# Substitutions in a nanobody against a Tox-URI2 domain

The starting design is a nanobody set against a Tox-URI2 domain-containing protein from Saprospirales, with its three CDR loops and part of its framework at the interface.

Target sequence: MKDHGNSNRNKKPHHLYEIRDSLDDDVFKYGISHGPVDKDGYSNRMRIQVDFLNLGVKWLRFFGRIILFDIPGRKEAKRIEREHIRKHREAHGHNPRGNIKD

Starting nanobody: EVQLQASGGGLVQAGGSLRLSCAASGRTESIFLDAWFRQAPGKEREFVTAILKYDGATSYTDSVKGRFTISRDNAKNTVYLEMNSLKPEDTAVYYCATLVLDDDDDSDDYEPYIYWGQGTQVTVSS

Backbone model:
Amino acid sequence: MKDHGNSNRNKKPHHLYEIRDSLDDDVFKYGISHGPVDKDGYSNRMRIQVDFLNLGVKWLRFFGRIILFDIPGRKEAKRIEREHIRKHREAHGHNPRGNIKD
Amino acid sequence: EVQLQASGGGLVQAGGSLRLSCAASGRTESIFLDAWFRQAPGKEREFVTAILKYDGATSYTDSVKGRFTISRDNAKNTVYLEMNSLKPEDTAVYYCATLVLDDDDDSDDYEPYIYWGQGTQVTVSS
């Protein structure tokens, strides 16, 4: 398998994003990506997930937002992502519903 | 790395019923949404129905509401499509699909988080 851009050796700047569920006004999922950000504020990884979730419910229930830009490398981005997931778990008693791992 | 196997298609008379199955294997704990799509000859693939795993919410395209039911058996990692009151216009190849939300994967932004099964043919005769 090729070394993909999601490996911890990836040194490109990353961004941290959230996908929000408008029904409960809460974070559904945190994620990271290093791909370009389009004019509408979405990267490809965010867009694919949001689009398929909204297709599944047939309305614009979910939306994405980048919350931190220019994170140096994937390792640091994953650390920050895990920190956000932990804080959410502390506040709500569970991970965001779209973040399976603890 | 989720594999999907669709089955249950066949030939049925108008007004009849069929039950499609889509069995998932691999990293199935990461599946968050299951969907059925269909493609009739000469048409684009269209959405039929979906079920969100975490809250059980379902949605249906208008032409199948009240006739089709999606359900999920979590123990078997299998999603079902119960099709009743079938019409000739339901004739299509039916595809199941999943959305996987696992970020531990060694993939880049261009790899799909959507996995597709092979189609199963449904033919409704008048």
């Amino acid at each position: 398998m090729k070394d993909h851009g999601n490996s911890n050796r990836n040194k490109k700047p990353h961004h941290l994003y959230e996908i929000r569920d408008s029904l409960d006004d809460d974070v559904f999922k945190y994620g990271i990506s290093h791909g370009p950000v389009d004019k509408d504020g979405y990267s490809n990884r965010m867009r694919i997930q949001v689009d398929f979730l909204n297709l599944g419910v047939k309305w614009l229930r979910f939306f994405g937002r980048i919350i931190l830009f220019d994170i140096p490398g994937r390792k640091e981005a994953k650390r920050i992502e895990r920190e956000h997931i932990r804080k959410h778990r502390e506040a709500h008693g569970h991970n965001p519903r779209g973040n399976i791992k603890d | 790395e989720v594999q999907l196997q669709a089955s249950g298609g066949g030939l049925v008379q108008a007004g009849g019923s069929l039950r499609l199955s889509c069995a998932a294997s691999g990293r199935t704990e990461s599946i968050f949404l299951d969907a059925w799509f269909r493609q009739a000859p000469g048409k684009e693939r269209e959405f039929v129905t979906a079920i969100l795993k975490y809250d059980g919410a379902t949605s249906y395209t208008d032409s199948v509401k009240g006739r089709f039911t999606i359900s999920r058996d979590n123990a078997k990692n299998t999603v079902y499509l119960e099709m009743n009151s079938l019409k000739p216009e339901d004739t299509a190849v039916y595809y199941c699909a999943t959305l996987v939300l696992d970020d531990d994967d060694d993939s880049d932004d261009y790899e799909p988080y959507i996995y597709w099964g092979q189609g199963t043919q449904v033919t409704v005769s008048s």

The structures and binding effects described here are all computed, not measured. Residues are numbered sequentially along each chain, without an antibody numbering scheme.

The binder's Leu33, Phe37, Leu99 and Ile114 gather around Phe52 on a target helix, while its Phe32, Tyr54 and Leu101 lie against Phe28 on a target strand. CDR3 is acidic, and its aspartates form salt bridges with the target's Lys29, Arg45 and Lys101.

## Y110N

Scoring of Y110N against the target places it about level with the starting design, which we keep. Tyr110 in CDR3 only grazes the target's Asn44, and asparagine finds no lasting partner, so the ring seems to contribute little here.

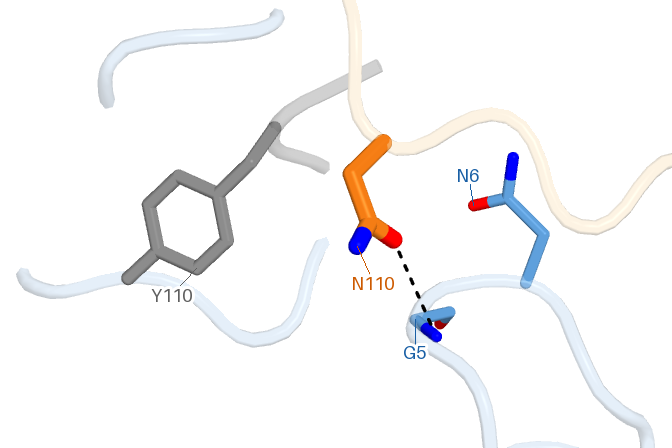
Y110N near the target's Gly5 and Asn6, with the old side chain gray, the new one orange and target residues blue. Throughout, dashed lines are the polar contacts of just the one model drawn; only those that persist from model to model count as bonds in the text.

## L33M/A57R

When you put L33M/A57R into the binder, predicted affinity falls. Leu33 in CDR1 rests on the target's Phe52, whereas Ala57 in CDR2 has no stable contact. The mutant cannot be placed reliably, so we cannot tell whether the flexible methionine or the bulky, charged arginine is responsible.

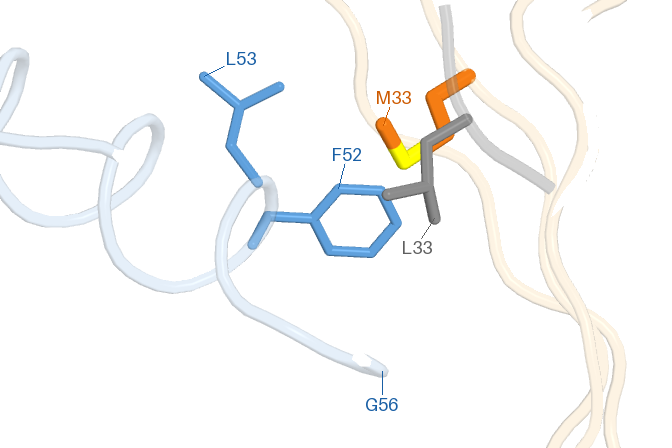
L33M with the target's Phe52, Leu53 and Gly56.

## Y54L/D103N

The computed consequence of Y54L/D103N is stronger binding, and both substitutions go forward. In CDR2, Leu54 gives up the tyrosine's hydrogen bonds to the target's Asp21 and Arg61 but still lies against Phe28 and Arg97. In CDR3, Asn103 loses the aspartate's contacts, including salt bridges to the target's Lys29 and Arg45, but also escapes the like charge of Glu81. That relief may help, as may new packing of the binder's Leu33 on the target's Leu53.

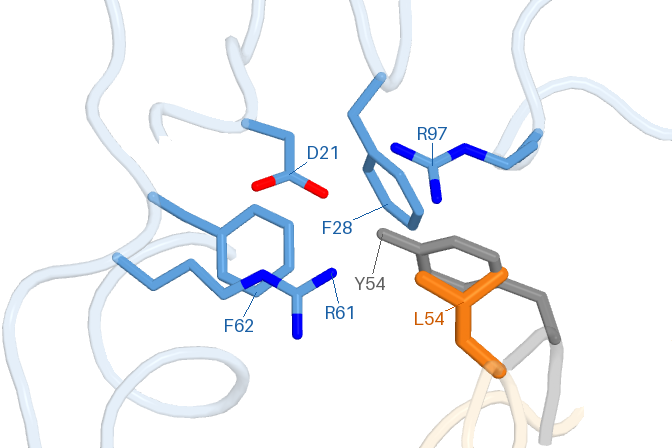
Y54L among the target's Asp21, Phe28, Arg61, Phe62 and Arg97.

## F32D/L52K

With F32D/L52K in place, predicted binding falls sharply, and no dependable pose emerges. The binder's Phe32 in CDR1 covers the target's Phe28, Arg97, Gly98 and Ile100, and its Leu52 in CDR2 meets the target's Phe62. Both substitutions put charge on largely nonpolar surface, where shedding water is probably costly.

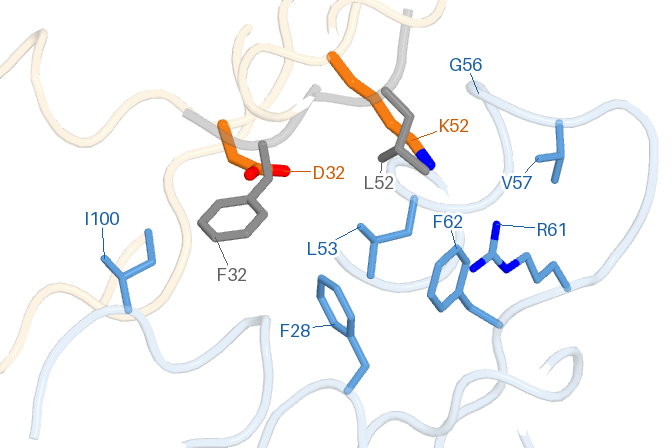
F32D/L52K with the target's Phe28, Leu53, Phe62 and Ile100.

## D109G/Y113V

According to the prediction, D109G/Y113V makes the binder better at holding the target, so we keep this CDR3 pair. Gly109 forfeits a hydrogen bond to the target's His34 and a salt bridge to Arg45. Val113 retains the tyrosine's contacts with target Arg45 and Gln49 and adds Ile48, while the binder's Ala97 joins the cluster on target Phe52. Closer packing along the helix may outweigh the lost polar bonds.

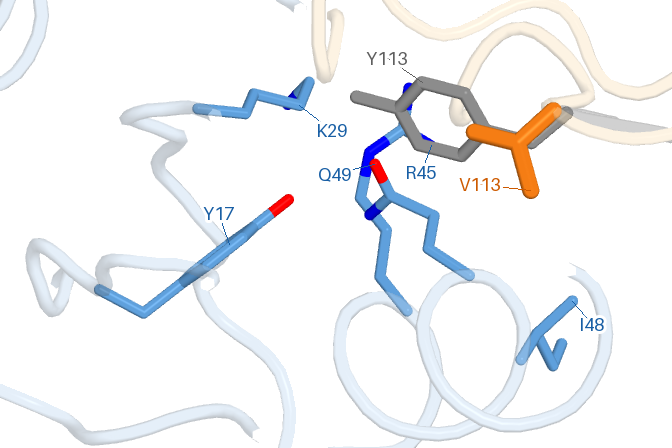
Y113V beside the target's Arg45, Ile48 and Gln49.

## S30A/F32L/L52N

S30A/F32L/L52N scores far below the best design so far in the model. Binder positions 30 and 52 lose only glancing contacts. Leu32, however, reaches just the target's Phe28, where phenylalanine also spanned Arg97, Gly98 and Ile100. The missing ring is the likeliest cause, though it is not tested alone.

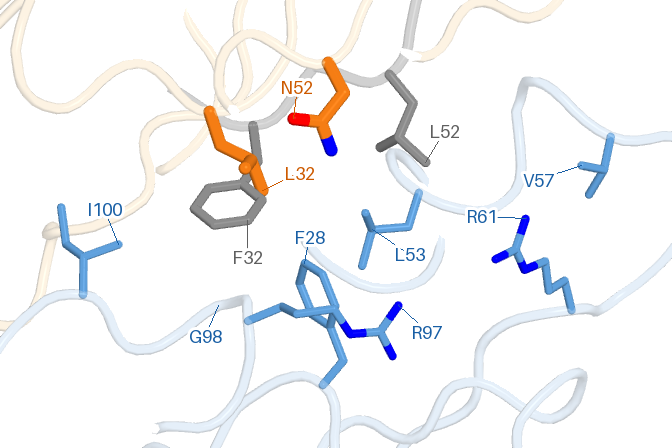
F32L/L52N with the target's Phe28, Leu53, Val57, Arg97 and Ile100.

## L52S/D104Y/Y110F

Put L52S/D104Y/Y110F into the binder and its expected affinity rises, so all three are carried forward. The contacts do not explain this well. Tyr104 in CDR3 trades salt bridges with the target's Arg74 and Lys78 for a light touch on Arg45 and Arg74, Phe110 lets go of target His34, and Ser52 loses leucine's marginal contacts. The only gain is the binder's Leu54 settling on the target's Phe62.

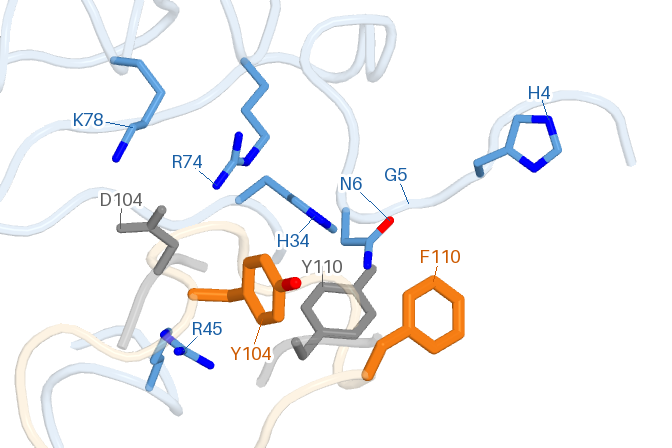
D104Y/Y110F near the target's His4, His34, Arg45, Arg74 and Lys78.

## A57R

A57R brings much weaker predicted binding and leaves the pose uncertain. The binder's Ala57 just brushes the target's Gly56 and Val57. Arginine may be too large for that spot, or repelled by the target's nearby basic residues. It could also account for the earlier L33M/A57R result.

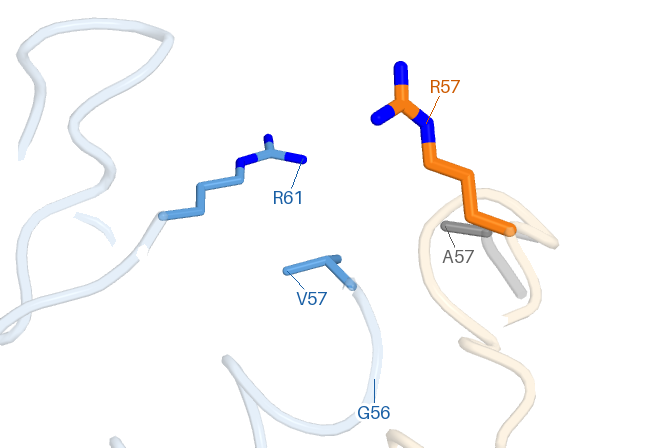
A57R beside the target's Gly56, Val57 and Arg61.

## L33D/N103S

With L33D/N103S, modelled binding drops steeply and the complex has no trustworthy arrangement. The binder's Asn103 hardly reaches the target's Arg45, so suspicion falls on position 33, where a carboxylate replaces the leucine lying against target Phe52.

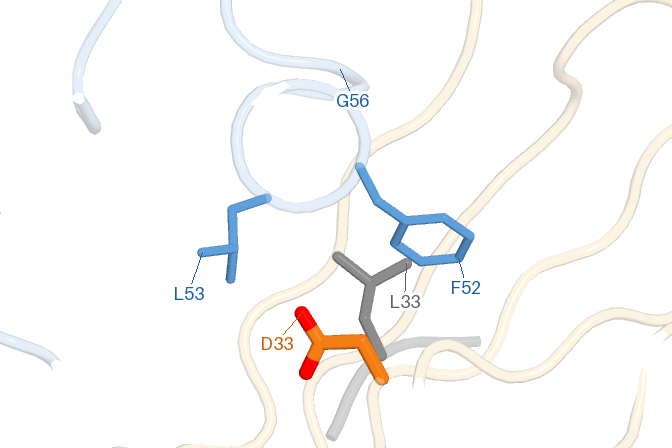
L33D with the target's Phe52, Leu53 and Gly56.

## I114V

The prediction has I114V holding the target better, and we keep it. Valine at this CDR3 position touches the target's Ile48 and Phe52, just as isoleucine does. Being one carbon smaller, it may sit more comfortably against the helix, but the contacts show no difference.

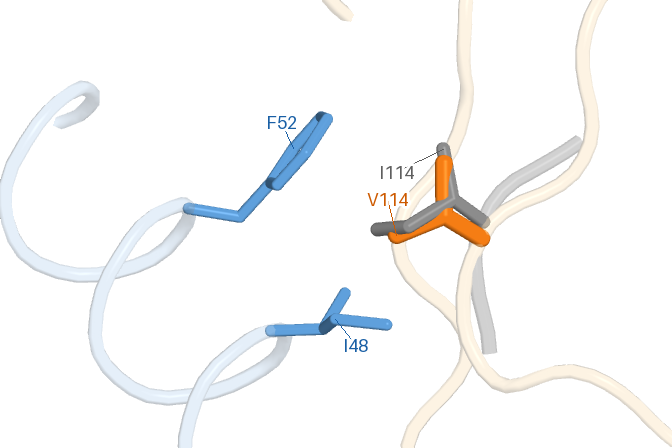
I114V against the target's Ile48 and Phe52.

## L99F/D106A/D108G

Computed scoring puts L99F/D106A/D108G far below the best design so far, without a convincing pose. Neither CDR3 aspartate has a steady partner, but the binder's Leu99 nestles among the target's Gln49, Phe52 and Leu53. A rigid ring may not fit there, although losing the aspartates could also change the loop's shape and charge.

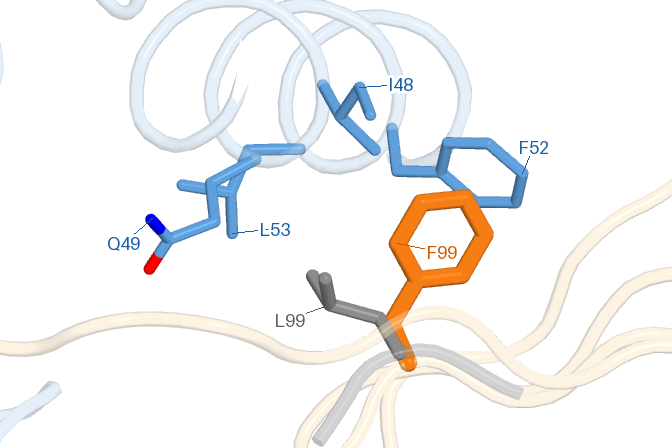
L99F laid onto the earlier pose, with the target's Ile48, Gln49, Phe52 and Leu53.

## D102E/D105E/F110L

When D102E/D105E/F110L goes into CDR3, predicted affinity falls a long way and the binder's placement becomes unreliable. Beforehand, Asp102 lies against the target's Lys101, Asp105 skims its Arg74 and Phe110 rests on its His4. Charge is conserved, so side-chain length or shape may matter, but these modest contacts do not explain the loss.

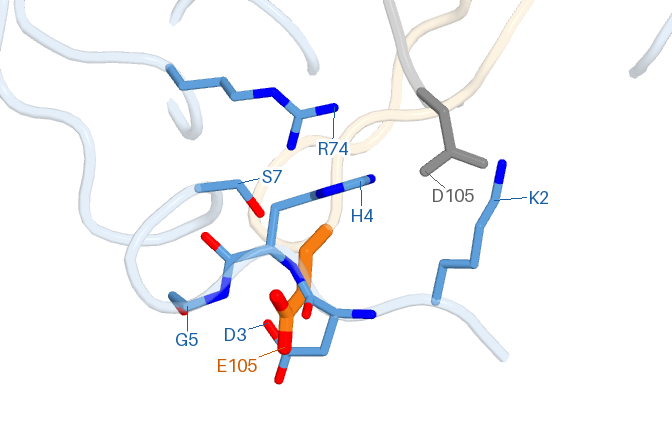
D105E laid onto the earlier pose, near the target's His4, Gly5, Ser7 and Arg74.

## L33M/N103E

The modelled consequence of L33M/N103E is weaker binding, despite some new contacts. Met33 extends from the target's Phe52 to Leu53 and Gly56, but the binder's Trp116 comes off Phe52. Glu103 exchanges a backbone hydrogen bond to target Lys78 for a salt bridge with Arg45, at the price of approaching Glu81. Either the disturbed packing or that repulsion could be responsible.

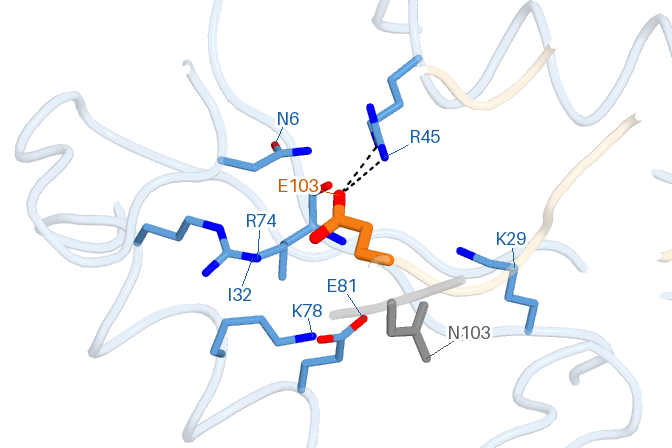
N103E among the target's Lys29, Arg45, Arg74, Lys78 and Glu81.

## N103E/S107G/F110N

With N103E/S107G/F110N in place, predicted binding rises, and we keep all three. The pose shifts, and this time Glu103 hydrogen-bonds to the target's Asn95, makes backbone bonds with Asn99 and Ile100, and lies along Lys101. The binder's Asp102 also pairs its backbone with target Ile100, and Tyr104 finds target Ile85. Gly107, like the serine before it, touches only lightly, and Asn110 gives up the packing on target His4. These two may let CDR3 rearrange, so glutamate cannot take the credit alone.

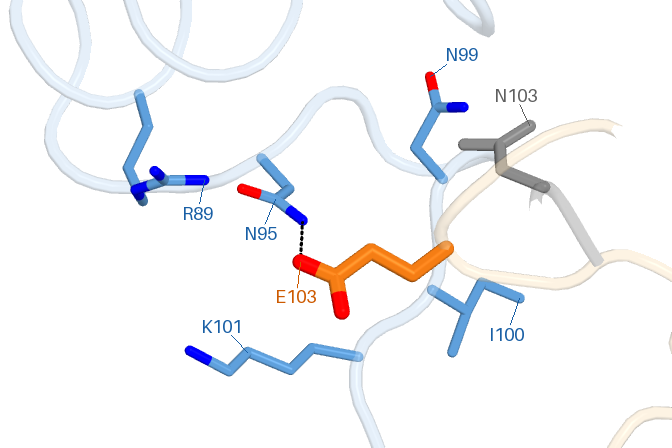
N103E with the target's Asn95, Asn99, Ile100 and Lys101, the old binder laid onto the new pose.

## L101I

According to the prediction, L101I makes the binder much worse at holding the target. Leu101 in CDR3 sits against the target's Phe28 and Ile100, whereas isoleucine only skirts Gly98 and Ile100. The binder also loses Asp102's backbone pairing and Glu103's bond to target Asn95. Branching closer to the backbone probably spoils both the packing and the course of the loop.

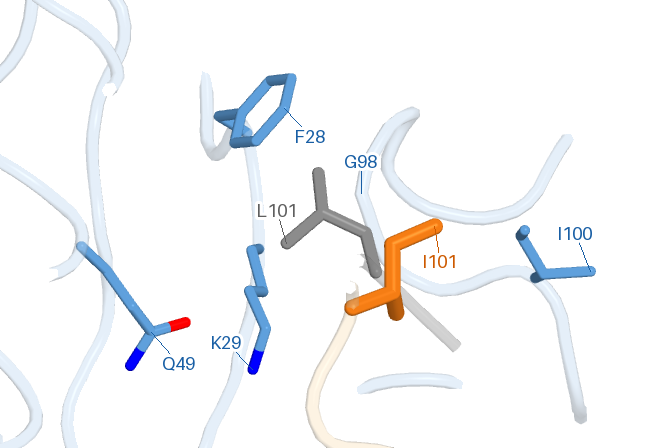
L101I with the target's Phe28, Gly98 and Ile100.

## F32I/A57S/V114L

F32I/A57S/V114L ranks below the best design so far in the calculation. Ser57 adds a hydrogen bond to the backbone of target Gly56, and Leu114 keeps valine's partners, target Ile48 and Phe52. The binder's Ile32, though, makes only slight contact with the target's Phe28, Leu53 and Ile100, which phenylalanine packs against. That looser fit plausibly contributes, as might the larger residue at 114.

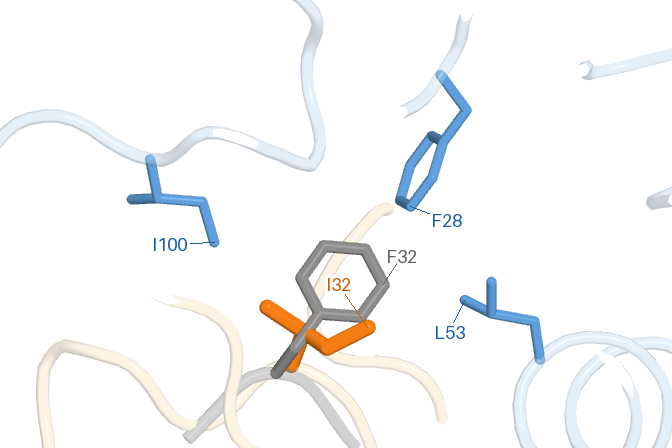
F32I with the target's Phe28, Leu53 and Ile100.

## F32L/L33F

Introduce F32L/L33F and predicted affinity falls heavily. Phe33 adds the target's Leu53 to the existing Phe52 contact, but Leu32 loses target Leu53 and Ile100, keeping only Phe28. The binder's Leu101 also slips off Phe28. Moving the ring one position along CDR1 apparently does not make up for its absence at 32.

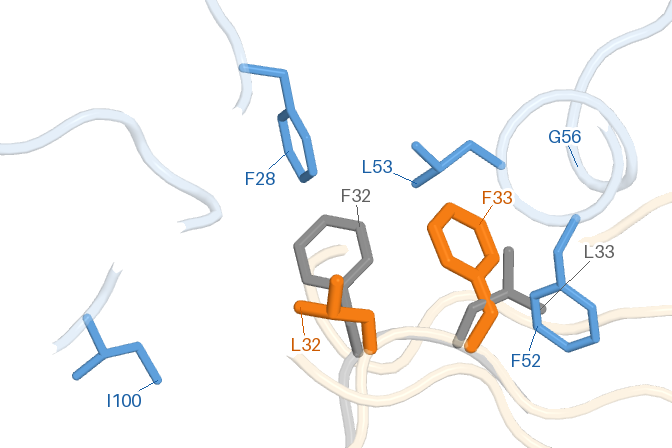
F32L/L33F with the target's Phe28, Phe52, Leu53 and Ile100.

## The resulting design

The best design overall is the one reached with N103E/S107G/F110N. Relative to the start it carries L52S/Y54L/D103E/D104Y/S107G/D109G/Y110N/Y113V/I114V, and it is predicted to bind far better, with a confidently modelled interface.

Final nanobody: EVQLQASGGGLVQAGGSLRLSCAASGRTESIFLDAWFRQAPGKEREFVTAISKLDGATSYTDSVKGRFTISRDNAKNTVYLEMNSLKPEDTAVYYCATLVLDEYDDGDGNEPVVYWGQGTQVTVSS

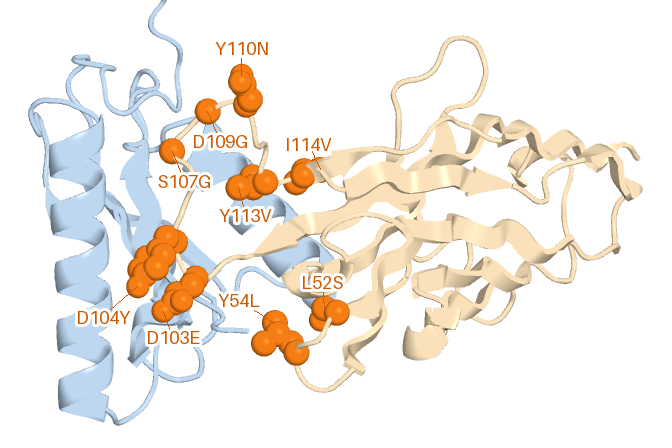
The final complex, with the target pale blue, the binder pale orange and side chains that differ from the start as orange spheres.

## What the target wants

The predictions favor closely fitted nonpolar side chains on two neighboring patches. The target helix around Phe52 takes the binder's Leu33, Phe37, Ala97, Leu99, Val114 and Trp116, with Phe47 and Val113 alongside. The patch formed by target Phe28 and Ile100 takes Phe32 and Leu101. Single substitutions support leucine over isoleucine at 101 and valine over isoleucine at 114. Every mutant replacing Phe32, Leu33 or Leu99 fares worse, though always with other changes present.

Around this core, the models favor a CDR3 whose backbone at 102 and 103 pairs with target Ile100. In the final pose, the binder's Asp105 and Asp106 form salt bridges with target Arg45 and Arg74, and Asp108 hydrogen-bonds to target Ser33. Not every salt bridge needs preserving, since several are lost in improved mutants.

The predictions argue against charge on the nonpolar patches, arginine at binder position 57, and assuming that similar hydrophobic residues are interchangeable in the core.